Client: My target is a helix-turn-helix domain-containing protein from Pseudomonadaceae: METTKSDSDLCREALEKVLELCKGSQSELARRIGGTVKQPHVWKWLRAGRVPVERVHAVSRAVDGAVLPHELRPDLPELFPAPDVVSAAAGKLVASGGSAVAKAA

The starting design is an antibody Fv: VH: EVQLVQSGAEVKKPGASVKVSCKASGYNLDFFRIHWVRQAPGQGLEWIGGINPFFDKTKYRRKFQGRVTMTADTSTSTVYMELSSLRSEDTAVYYCTRLVYINRDWYFAYWGQGTLVTVSS VL: DVQVTQSPSSLSASVGDRVTITCRSSQSLYSGGRNYSLSWYLHKPGKAPQLLIYGVSNRASGVPDRFSGSGSGTDFTLTISSLQPEDFATYYCLQMDVSSGTFGQGTKVEIK

Predicted starting complex, target first:
């Protein structure tokens, strides 16, 4: 029997994506966020497996929206609602559909 | 430059175990994720499993569950894959590969040089 | 489990030929509330696999523009527009998420 990933797993995986975009550097992510955020804060987020609510938007901005707020905290959909189906389809369509359309040329 | 360097070739008898190492080097590797892929003679590439060393979390292909163990030593940036109860069909080249996130997708961008494991009587 | 099937298993071609390889998955890239990645790899005997195409259609750094990828849903295609001597190899598609993946069985491209 196969089950979907838990919200806890998804939160952890989203933070992993952010760190890969920072070349694995917790200090670099902290630097991009700025303010009072330092490497030990990022370490705590990793141990907890999620980005704190108050940092979600800053983390998303630190990677230029490559990981979105609703992806960072899928357990909190009322605070961080997913884009509507059209926006999600369009984002996926640009990545996949652009190649499909370009093939016709 | 990111490099993955694997341990040398091994010759084993059926029923034994083998432990292959994969050392990551290059610039800042505070956090990494490693997968293992093999190719037996005359066969295609086969994903075996992967490890996230920071969370000490693994996932194995079902056919290897119970025979494979992946571990990490983050102080040396080294990942290990141990395959037990070896059979002749486990003769293969084993690759470690580092997963990267590019353009909202995951890919195997960096590969070790491969380790030949030969299982024979 | 995701199953991935390539076609053909092998083919013979000459330098300059257009080669098309297909990959079909038992699950679409967006299944179970997850996004899966689809990528293509080149593998030559004695060498590690090499990433060619990521995200269905994006060429990896240093990959010549004769390689192109396309497709959607469950059906994907790798095309080599004009086969070169260095392109004789085995090609694999891979469908994966961060934790696991499934390779196609491979397509061996041989010199005619």
């Amino acid at each position: 029997m196969e089950t979907t990933k838990s919200d806890s797993d998804l939160c952890r995986e989203a933070l992993e994506k952010v760190l890969e975009l920072c070349k694995g550097s917790q200090s670099e992510l902290a630097r991009r966020i700025g303010g009072t955020v330092k490497q030990p804060h990022v370490w705590k987020w990793l141990r907890a497996g999620r980005v704190p609510v108050e940092r979600v938007h800053a983390v998303s901005r630190a990677v230029d929206g490559a990981v979105l707020p609703h992806e960072l905290r899928p357990d909190l959909p009322e605070l961080f609602p997913a884009p509507d189906v059209v926006s999600a389809a369009a984002g996926k369509l640009v990545a996949s559909g652009g190649s499909a359309v370009a093939k016709a040329a | 430059e990111v490099q993955l360097v694997q341990s040398g070739a091994e010759v084993k008898k059926p029923g034994a175990s083998v432990k292959v190492s994969c050392k990551a080097s290059g610039y800042n590797l505070d956090f990494f994720r490693i997968h293992w892929v093999r190719q037996a003679p005359g066969q295609g590439l086969e994903w075996i499993g992967g490890i996230n060393p920071f969370f000490d979390k693994t996932k194995y292909r079902r056919k290897f569950q119970g025979r494979v163990t992946m571990t990490a030593d983050t102080s040396t940036s080294t990942v290990y894959m141990e395959l037990s109860s070896l059979r002749s069909e486990d003769t293969a080249v084993y690759y470690c590969t580092r997963l990267v996130y590019i353009n909202r997708d995951w890919y195997f961008a960096y590969w070790g040089q491969g380790t030949l494991v030969t299982v024979s009587s | 489990d995701v199953q991935v099937t390539q076609s053909p298993s092998s083919l013979s071609a000459s330098v300059g030929d257009r080669v098309t390889i297909t990959c079909r998955s038992s699950q679409s890239l967006y299944s179970g509330g997850r996004n899966y990645s689809l990528s293509w790899y080149l593998h030559k005997p004695g060498k590690a696999p090499q990433l060619l195409i990521y995200g269905v259609s994006n060429r990896a750094s240093g990959v010549p523009d004769r390689f192109s990828g396309s497709g959607s849903g469950t059906d994907f295609t790798l095309t080599i527009s004009s086969l070169q001597p260095e392109d004789f190899a085995t090609y694999y598609c891979l469908q994966m998420d961060v934790s696991s993946g499934t390779f196609g069985q491979g397509t061996k491209v041989e010199i005619k």

How does it sit?

Consultant: Mostly on its heavy-chain loops. Numbering each chain sequentially, heavy-chain Arg33, Arg98 and Arg104 pair with target Glu16, Glu20 and Glu71, while aromatic side chains lie against the target's helices. All structures and binding effects here are model predictions, with no assay behind them.

Client: Heavy-chain Phe31 contacts target Glu16, Leu19 and Gly24; heavy-chain Phe54 contacts target Trp43, Leu46 and Arg47. Claim: F31K/F54V is a better predicted binder than the start, our reference. Agree or disagree?

Consultant: Disagree; it is predicted to bind worse. No reliable pose emerges. Losing aromatic packing may hurt, but neither swap is isolated.

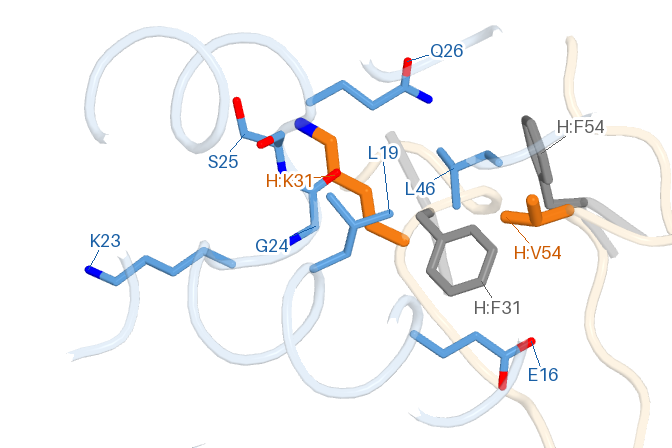
Heavy-chain F31K/F54V overlaid on the earlier pose, with old side chains gray, new ones orange, and target residues, including Glu16, Leu19 and Leu46, blue. Dashes in these pictures mark polar contacts in a single prediction; some don't hold up in repeat predictions, and the text doesn't count them.

Client: Heavy-chain Arg98 forms a salt bridge with target Glu20; light-chain Leu29 has no consistent contact. True or false: R98Y/L29F would boost predicted affinity.

Consultant: False; computed affinity goes down. The candidate's placement is uncertain. Tyrosine cannot replace the charge pair, which may contribute.

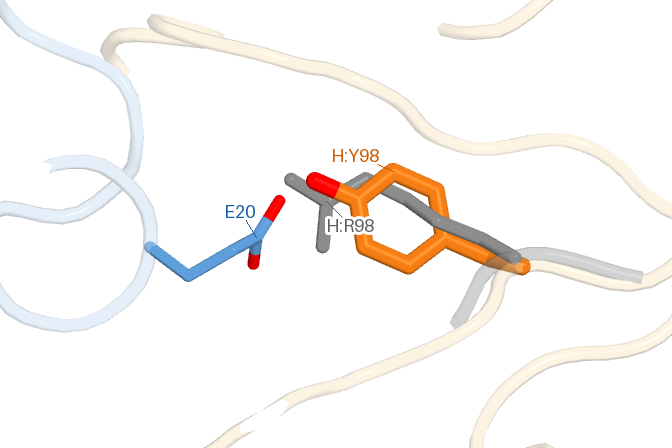
Heavy-chain R98Y overlaid on the earlier pose, beside target Glu20.

Client: Heavy-chain Asn28 grazes target Ser25, and heavy-chain Asn52 hydrogen-bonds to target Glu16. Would N28Q/N52F tighten or loosen the modelled grip?

Consultant: Loosen it, with no dependable pose predicted. Phenylalanine cannot donate that hydrogen bond, though either swap could be responsible.

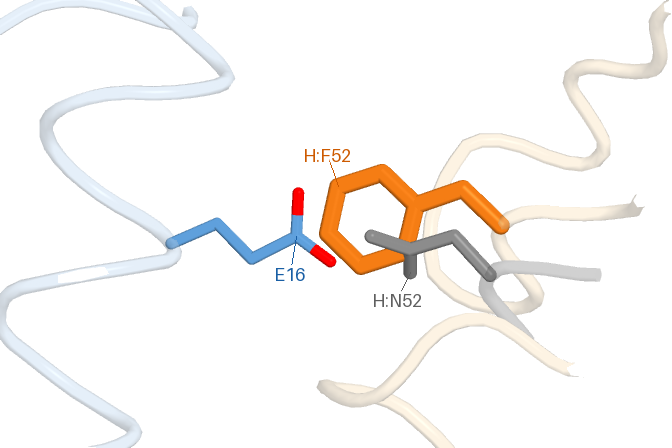
Heavy-chain N52F beside target Glu16.

Client: Heavy-chain Asp30 touches target Ser25 and hydrogen-bonds to the Gln26 backbone; light-chain Arg34 lies against target Lys5, also positive. Claim: D30S/R34E beats the reference. Agree?

Consultant: Disagree; predicted binding is worse, and the pose is unresolved. Removing a like-charge pairing sounds helpful, but any benefit may be outweighed by lost contacts.

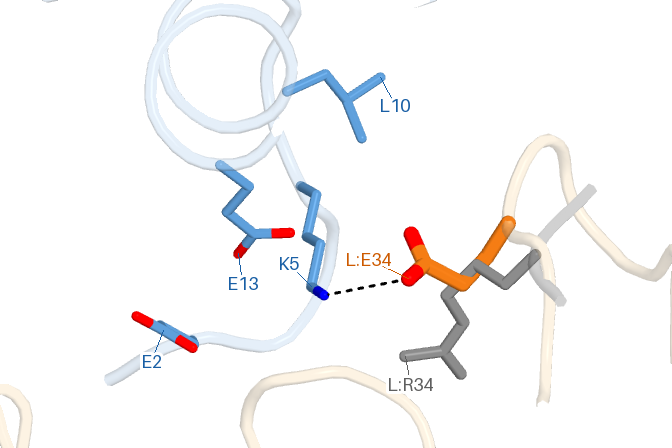
Light-chain R34E with target Glu2, Lys5, Leu10 and Glu13.

Client: Heavy-chain Arg33 pairs with target Glu16; heavy-chain Tyr101 rests on target Lys17, Glu20 and Leu21. True or false: R33K/Y101L would raise predicted affinity.

Consultant: False; it is expected to fall. Without a trustworthy pose, I can only suggest that these smaller replacements preserve charge or hydrophobicity but not fit.

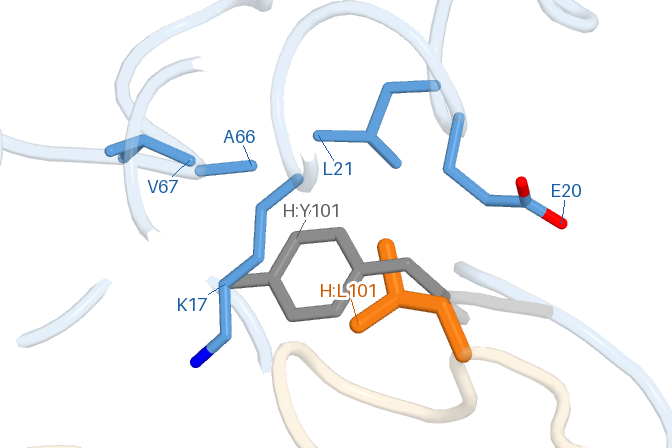
Heavy-chain Y101L with target Lys17, Glu20 and Leu21.

Client: Light-chain Gly33 makes no lasting target contact. Would G33N tighten or loosen the modelled grip?

Consultant: Tighten it greatly, by prediction, so this candidate becomes the reference. The pose shifts, and the asparagine meets target Thr4 and Lys5, hydrogen-bonding to the latter's backbone. A small polar side chain probably anchors this target loop where glycine offers none.

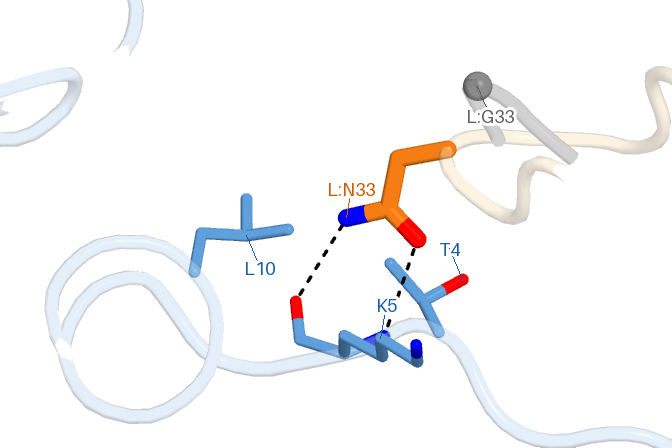
Light-chain G33N with target Thr4, Lys5 and Leu10.

Client: Heavy-chain Phe32 only brushes target Glu20. Claim: F32V improves on the reference. Agree or disagree?

Consultant: Disagree; modelled binding is far worse, with no settled pose. So slight a contact doesn't explain that; the ring may support its own loop.

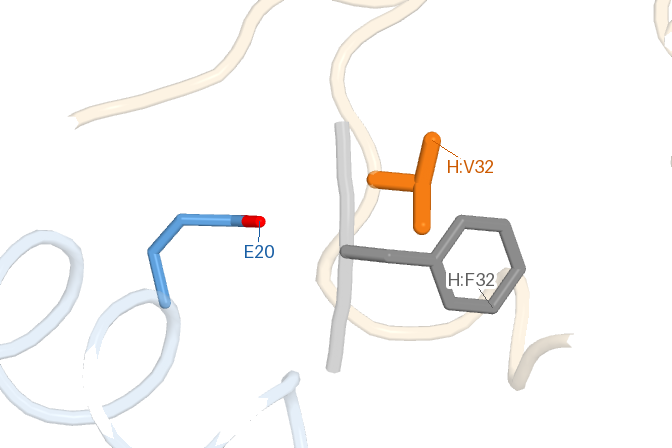
Heavy-chain F32V beside target Glu20.

Client: Heavy-chain Leu99 also just reaches target Glu20. True or false: L99D would boost predicted affinity.

Consultant: False; computed affinity drops sharply. The placement is unclear, but aspartate might repel that glutamate or disrupt packing within the binder.

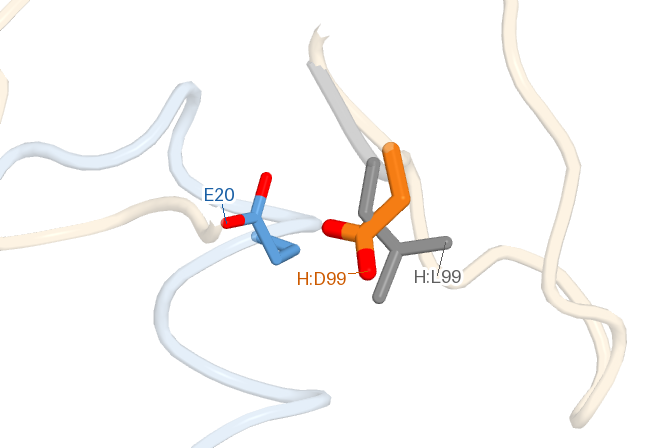
Heavy-chain L99D overlaid on the earlier pose, near target Glu20.

Client: Heavy-chain Phe31 now nestles against target Glu16, Leu19 and Leu46, with a backbone hydrogen bond to Gly24. Light-chain Ser31 skims target Glu2. Would F31M/S31Q tighten or loosen the modelled grip?

Consultant: Loosen it greatly, the predictions say. In a shifted pose, methionine touches target Leu19, Gly24 and Leu46 but loses Glu16 and the backbone bond, while glutamine grazes target Thr3. Heavy-chain Asp30 also loses a backbone hydrogen bond to target Gln26. The ring may position this loop, though both swaps could matter.

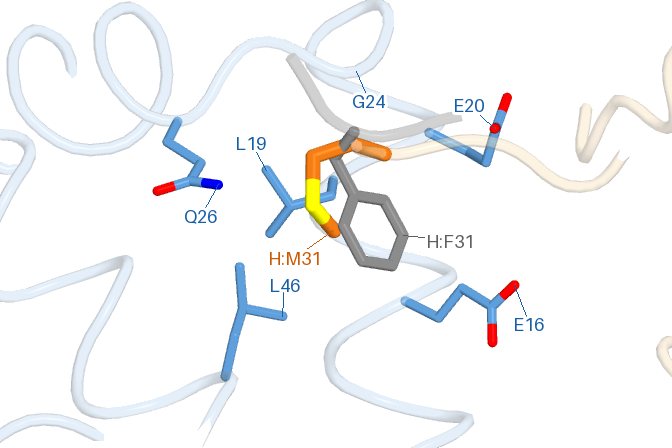
Heavy-chain F31M with target Glu16, Leu19, Gly24 and Leu46.

Client: Heavy-chain Phe55 leans on target Arg12 and Leu46. Claim: F55D is the better predicted binder. Agree?

Consultant: Disagree; it is expected to bind far worse and cannot be placed reliably. Despite the nearby arginine, this site seems to need packing surface more than negative charge.

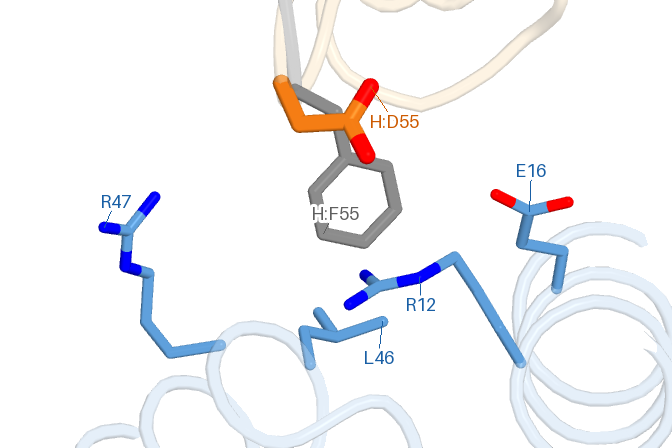
Heavy-chain F55D with target Arg12, Glu16, Leu46 and Arg47.

Client: Light-chain Tyr30 lies against target Lys92 and Ala100. True or false: Y30L would raise predicted affinity.

Consultant: False; modelled affinity goes down. The pose moves and leucine finds no stable contact, perhaps because it lacks the ring's reach.

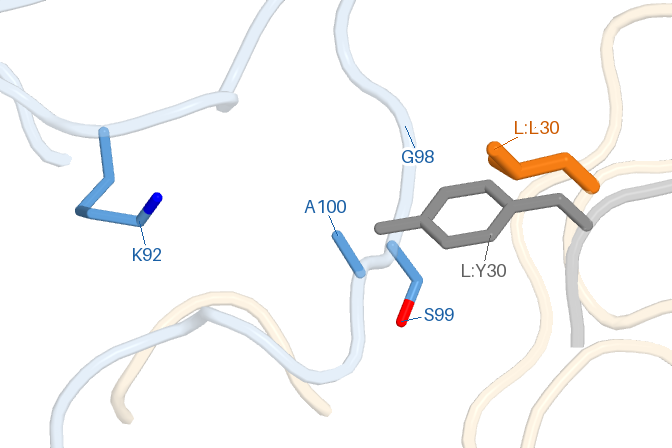
Light-chain Y30L with target Lys92 and Ala100.

Client: Back to heavy-chain Phe55, against target Arg12 and Leu46. Would F55W tighten or loosen the modelled grip?

Consultant: Tighten it, by a large predicted margin, making this the reference. With the pose shifted, tryptophan contacts target Arg12 and Glu16 and hydrogen-bonds to the Leu46 backbone. Light-chain Val98 also gains contact with target Glu16. Unlike aspartate, the indole offers a broad aromatic face and a hydrogen-bond donor, which likely explains the gain.

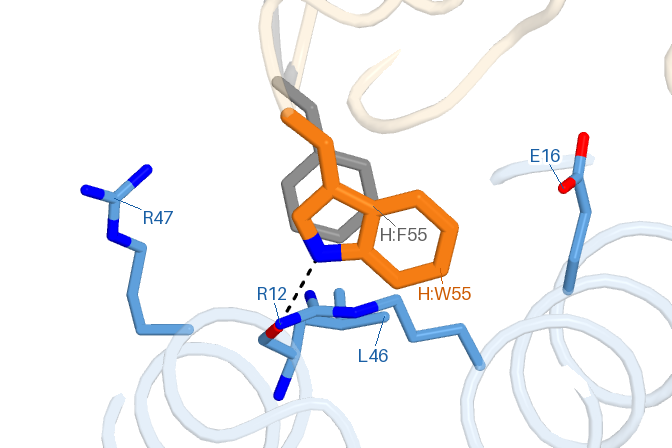
Heavy-chain F55W with target Arg12, Glu16, Leu46 and Arg47.

Client: Heavy-chain Asp30 now hydrogen-bonds with target Gly24 and Gln26; light-chain Asn33 holds target Thr4 and Lys5. Claim: D30R/N33F beats the reference. Agree or disagree?

Consultant: Disagree; predicted binding is far worse, with no convincing pose. Both swaps replace short hydrogen-bonding side chains with bulky ones, and either could spoil the fit.

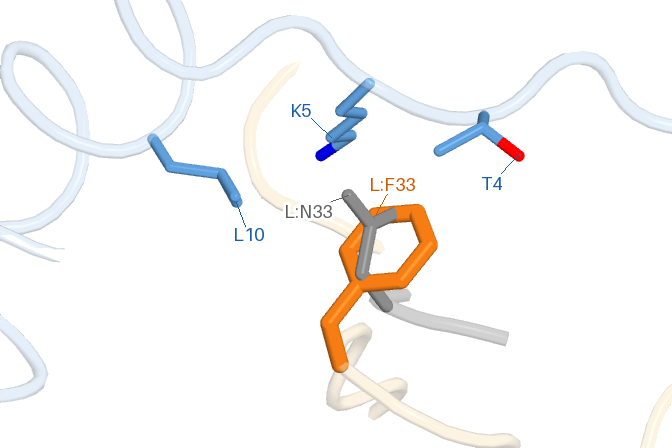
Light-chain N33F overlaid on the earlier pose, with target Thr4, Lys5 and Leu10.

Client: Heavy-chain Leu29 grazes target Lys23 and Gly24; heavy-chain Ile102 has no persistent contact. True or false: L29S/I102S would boost predicted affinity.

Consultant: True, computed affinity goes up, and this candidate becomes the reference. Heavy-chain Ser29 hydrogen-bonds to the backbone of target Lys23 and sits against Gly24, while heavy-chain Ser102 brushes target Leu21. The new bond plausibly helps, but the swaps' contributions cannot be separated.

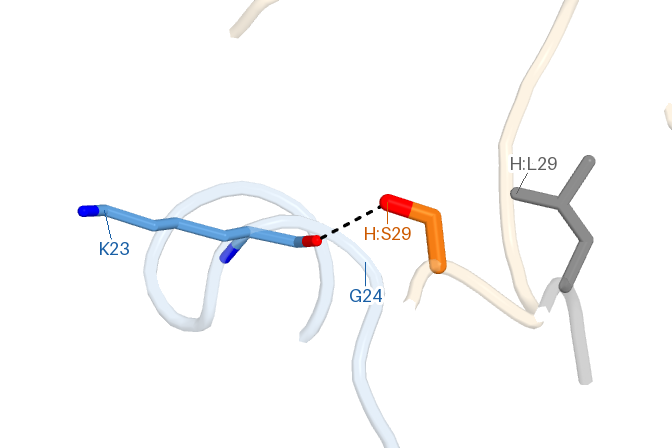
Heavy-chain L29S with target Lys23 and Gly24.

Client: Heavy-chain Phe31 still contacts target Glu16, Leu19 and Leu46, with its backbone bond to Gly24. Would F31L tighten or loosen the modelled grip?

Consultant: Loosen it greatly, by prediction. Leucine keeps target Glu16 and Leu19 but loses Leu46 and the Gly24 bond. Heavy-chain Trp55 gains packing against target Leu46, while light-chain Val98 loses target Glu16. Hydrophobicity alone seems insufficient, consistent with the lysine and methionine candidates also lacking the ring's shape.

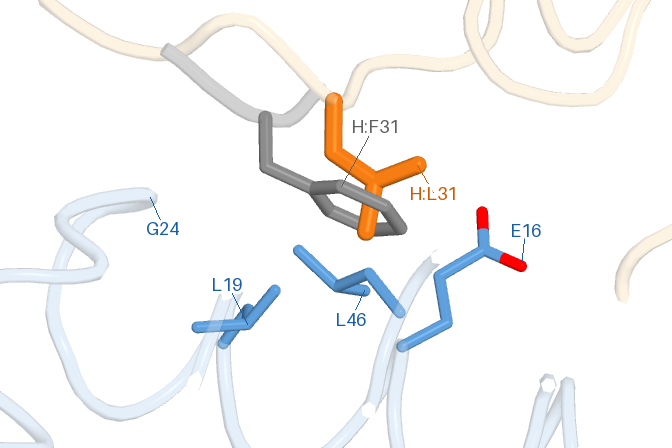
Heavy-chain F31L with target Glu16, Leu19, Gly24 and Leu46.

Client: Which candidate is best overall?

Consultant: The one carrying heavy-chain L29S/F55W/I102S and light-chain G33N. It is predicted to bind far better than the start, with a confidently modelled interface. Its sequence is: VH: EVQLVQSGAEVKKPGASVKVSCKASGYNSDFFRIHWVRQAPGQGLEWIGGINPFWDKTKYRRKFQGRVTMTADTSTSTVYMELSSLRSEDTAVYYCTRLVYSNRDWYFAYWGQGTLVTVSS VL: DVQVTQSPSSLSASVGDRVTITCRSSQSLYSGNRNYSLSWYLHKPGKAPQLLIYGVSNRASGVPDRFSGSGSGTDFTLTISSLQPEDFATYYCLQMDVSSGTFGQGTKVEIK

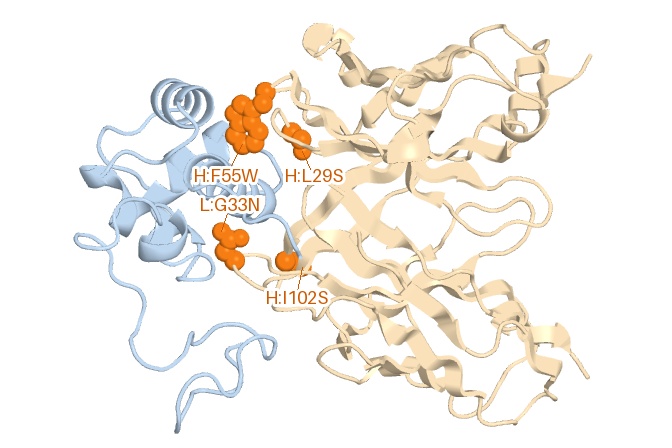
The whole final complex, with the target pale blue, the binder pale orange and side chains that differ from the start as orange spheres.

Client: What does this target want from a binder?

Consultant: The predictions favor aromatics against its helices: heavy-chain Phe31, Phe54 and Trp55 around target Leu46, and heavy-chain Tyr101 and Trp106 around target Lys17. Its glutamates take positive or hydrogen-bonding partners, namely heavy-chain Arg33, Asn52, Arg98 and Arg104. Its loops appear to suit short polar side chains that bond to backbone: heavy-chain Ser29 and Asp30, and light-chain Asn33.

They disfavor giving up the ring at heavy-chain 31 or light-chain 30, and putting aspartate at heavy-chain 55 or 99. They also caution against trimming a residue such as heavy-chain Phe32 merely because it scarcely meets the target.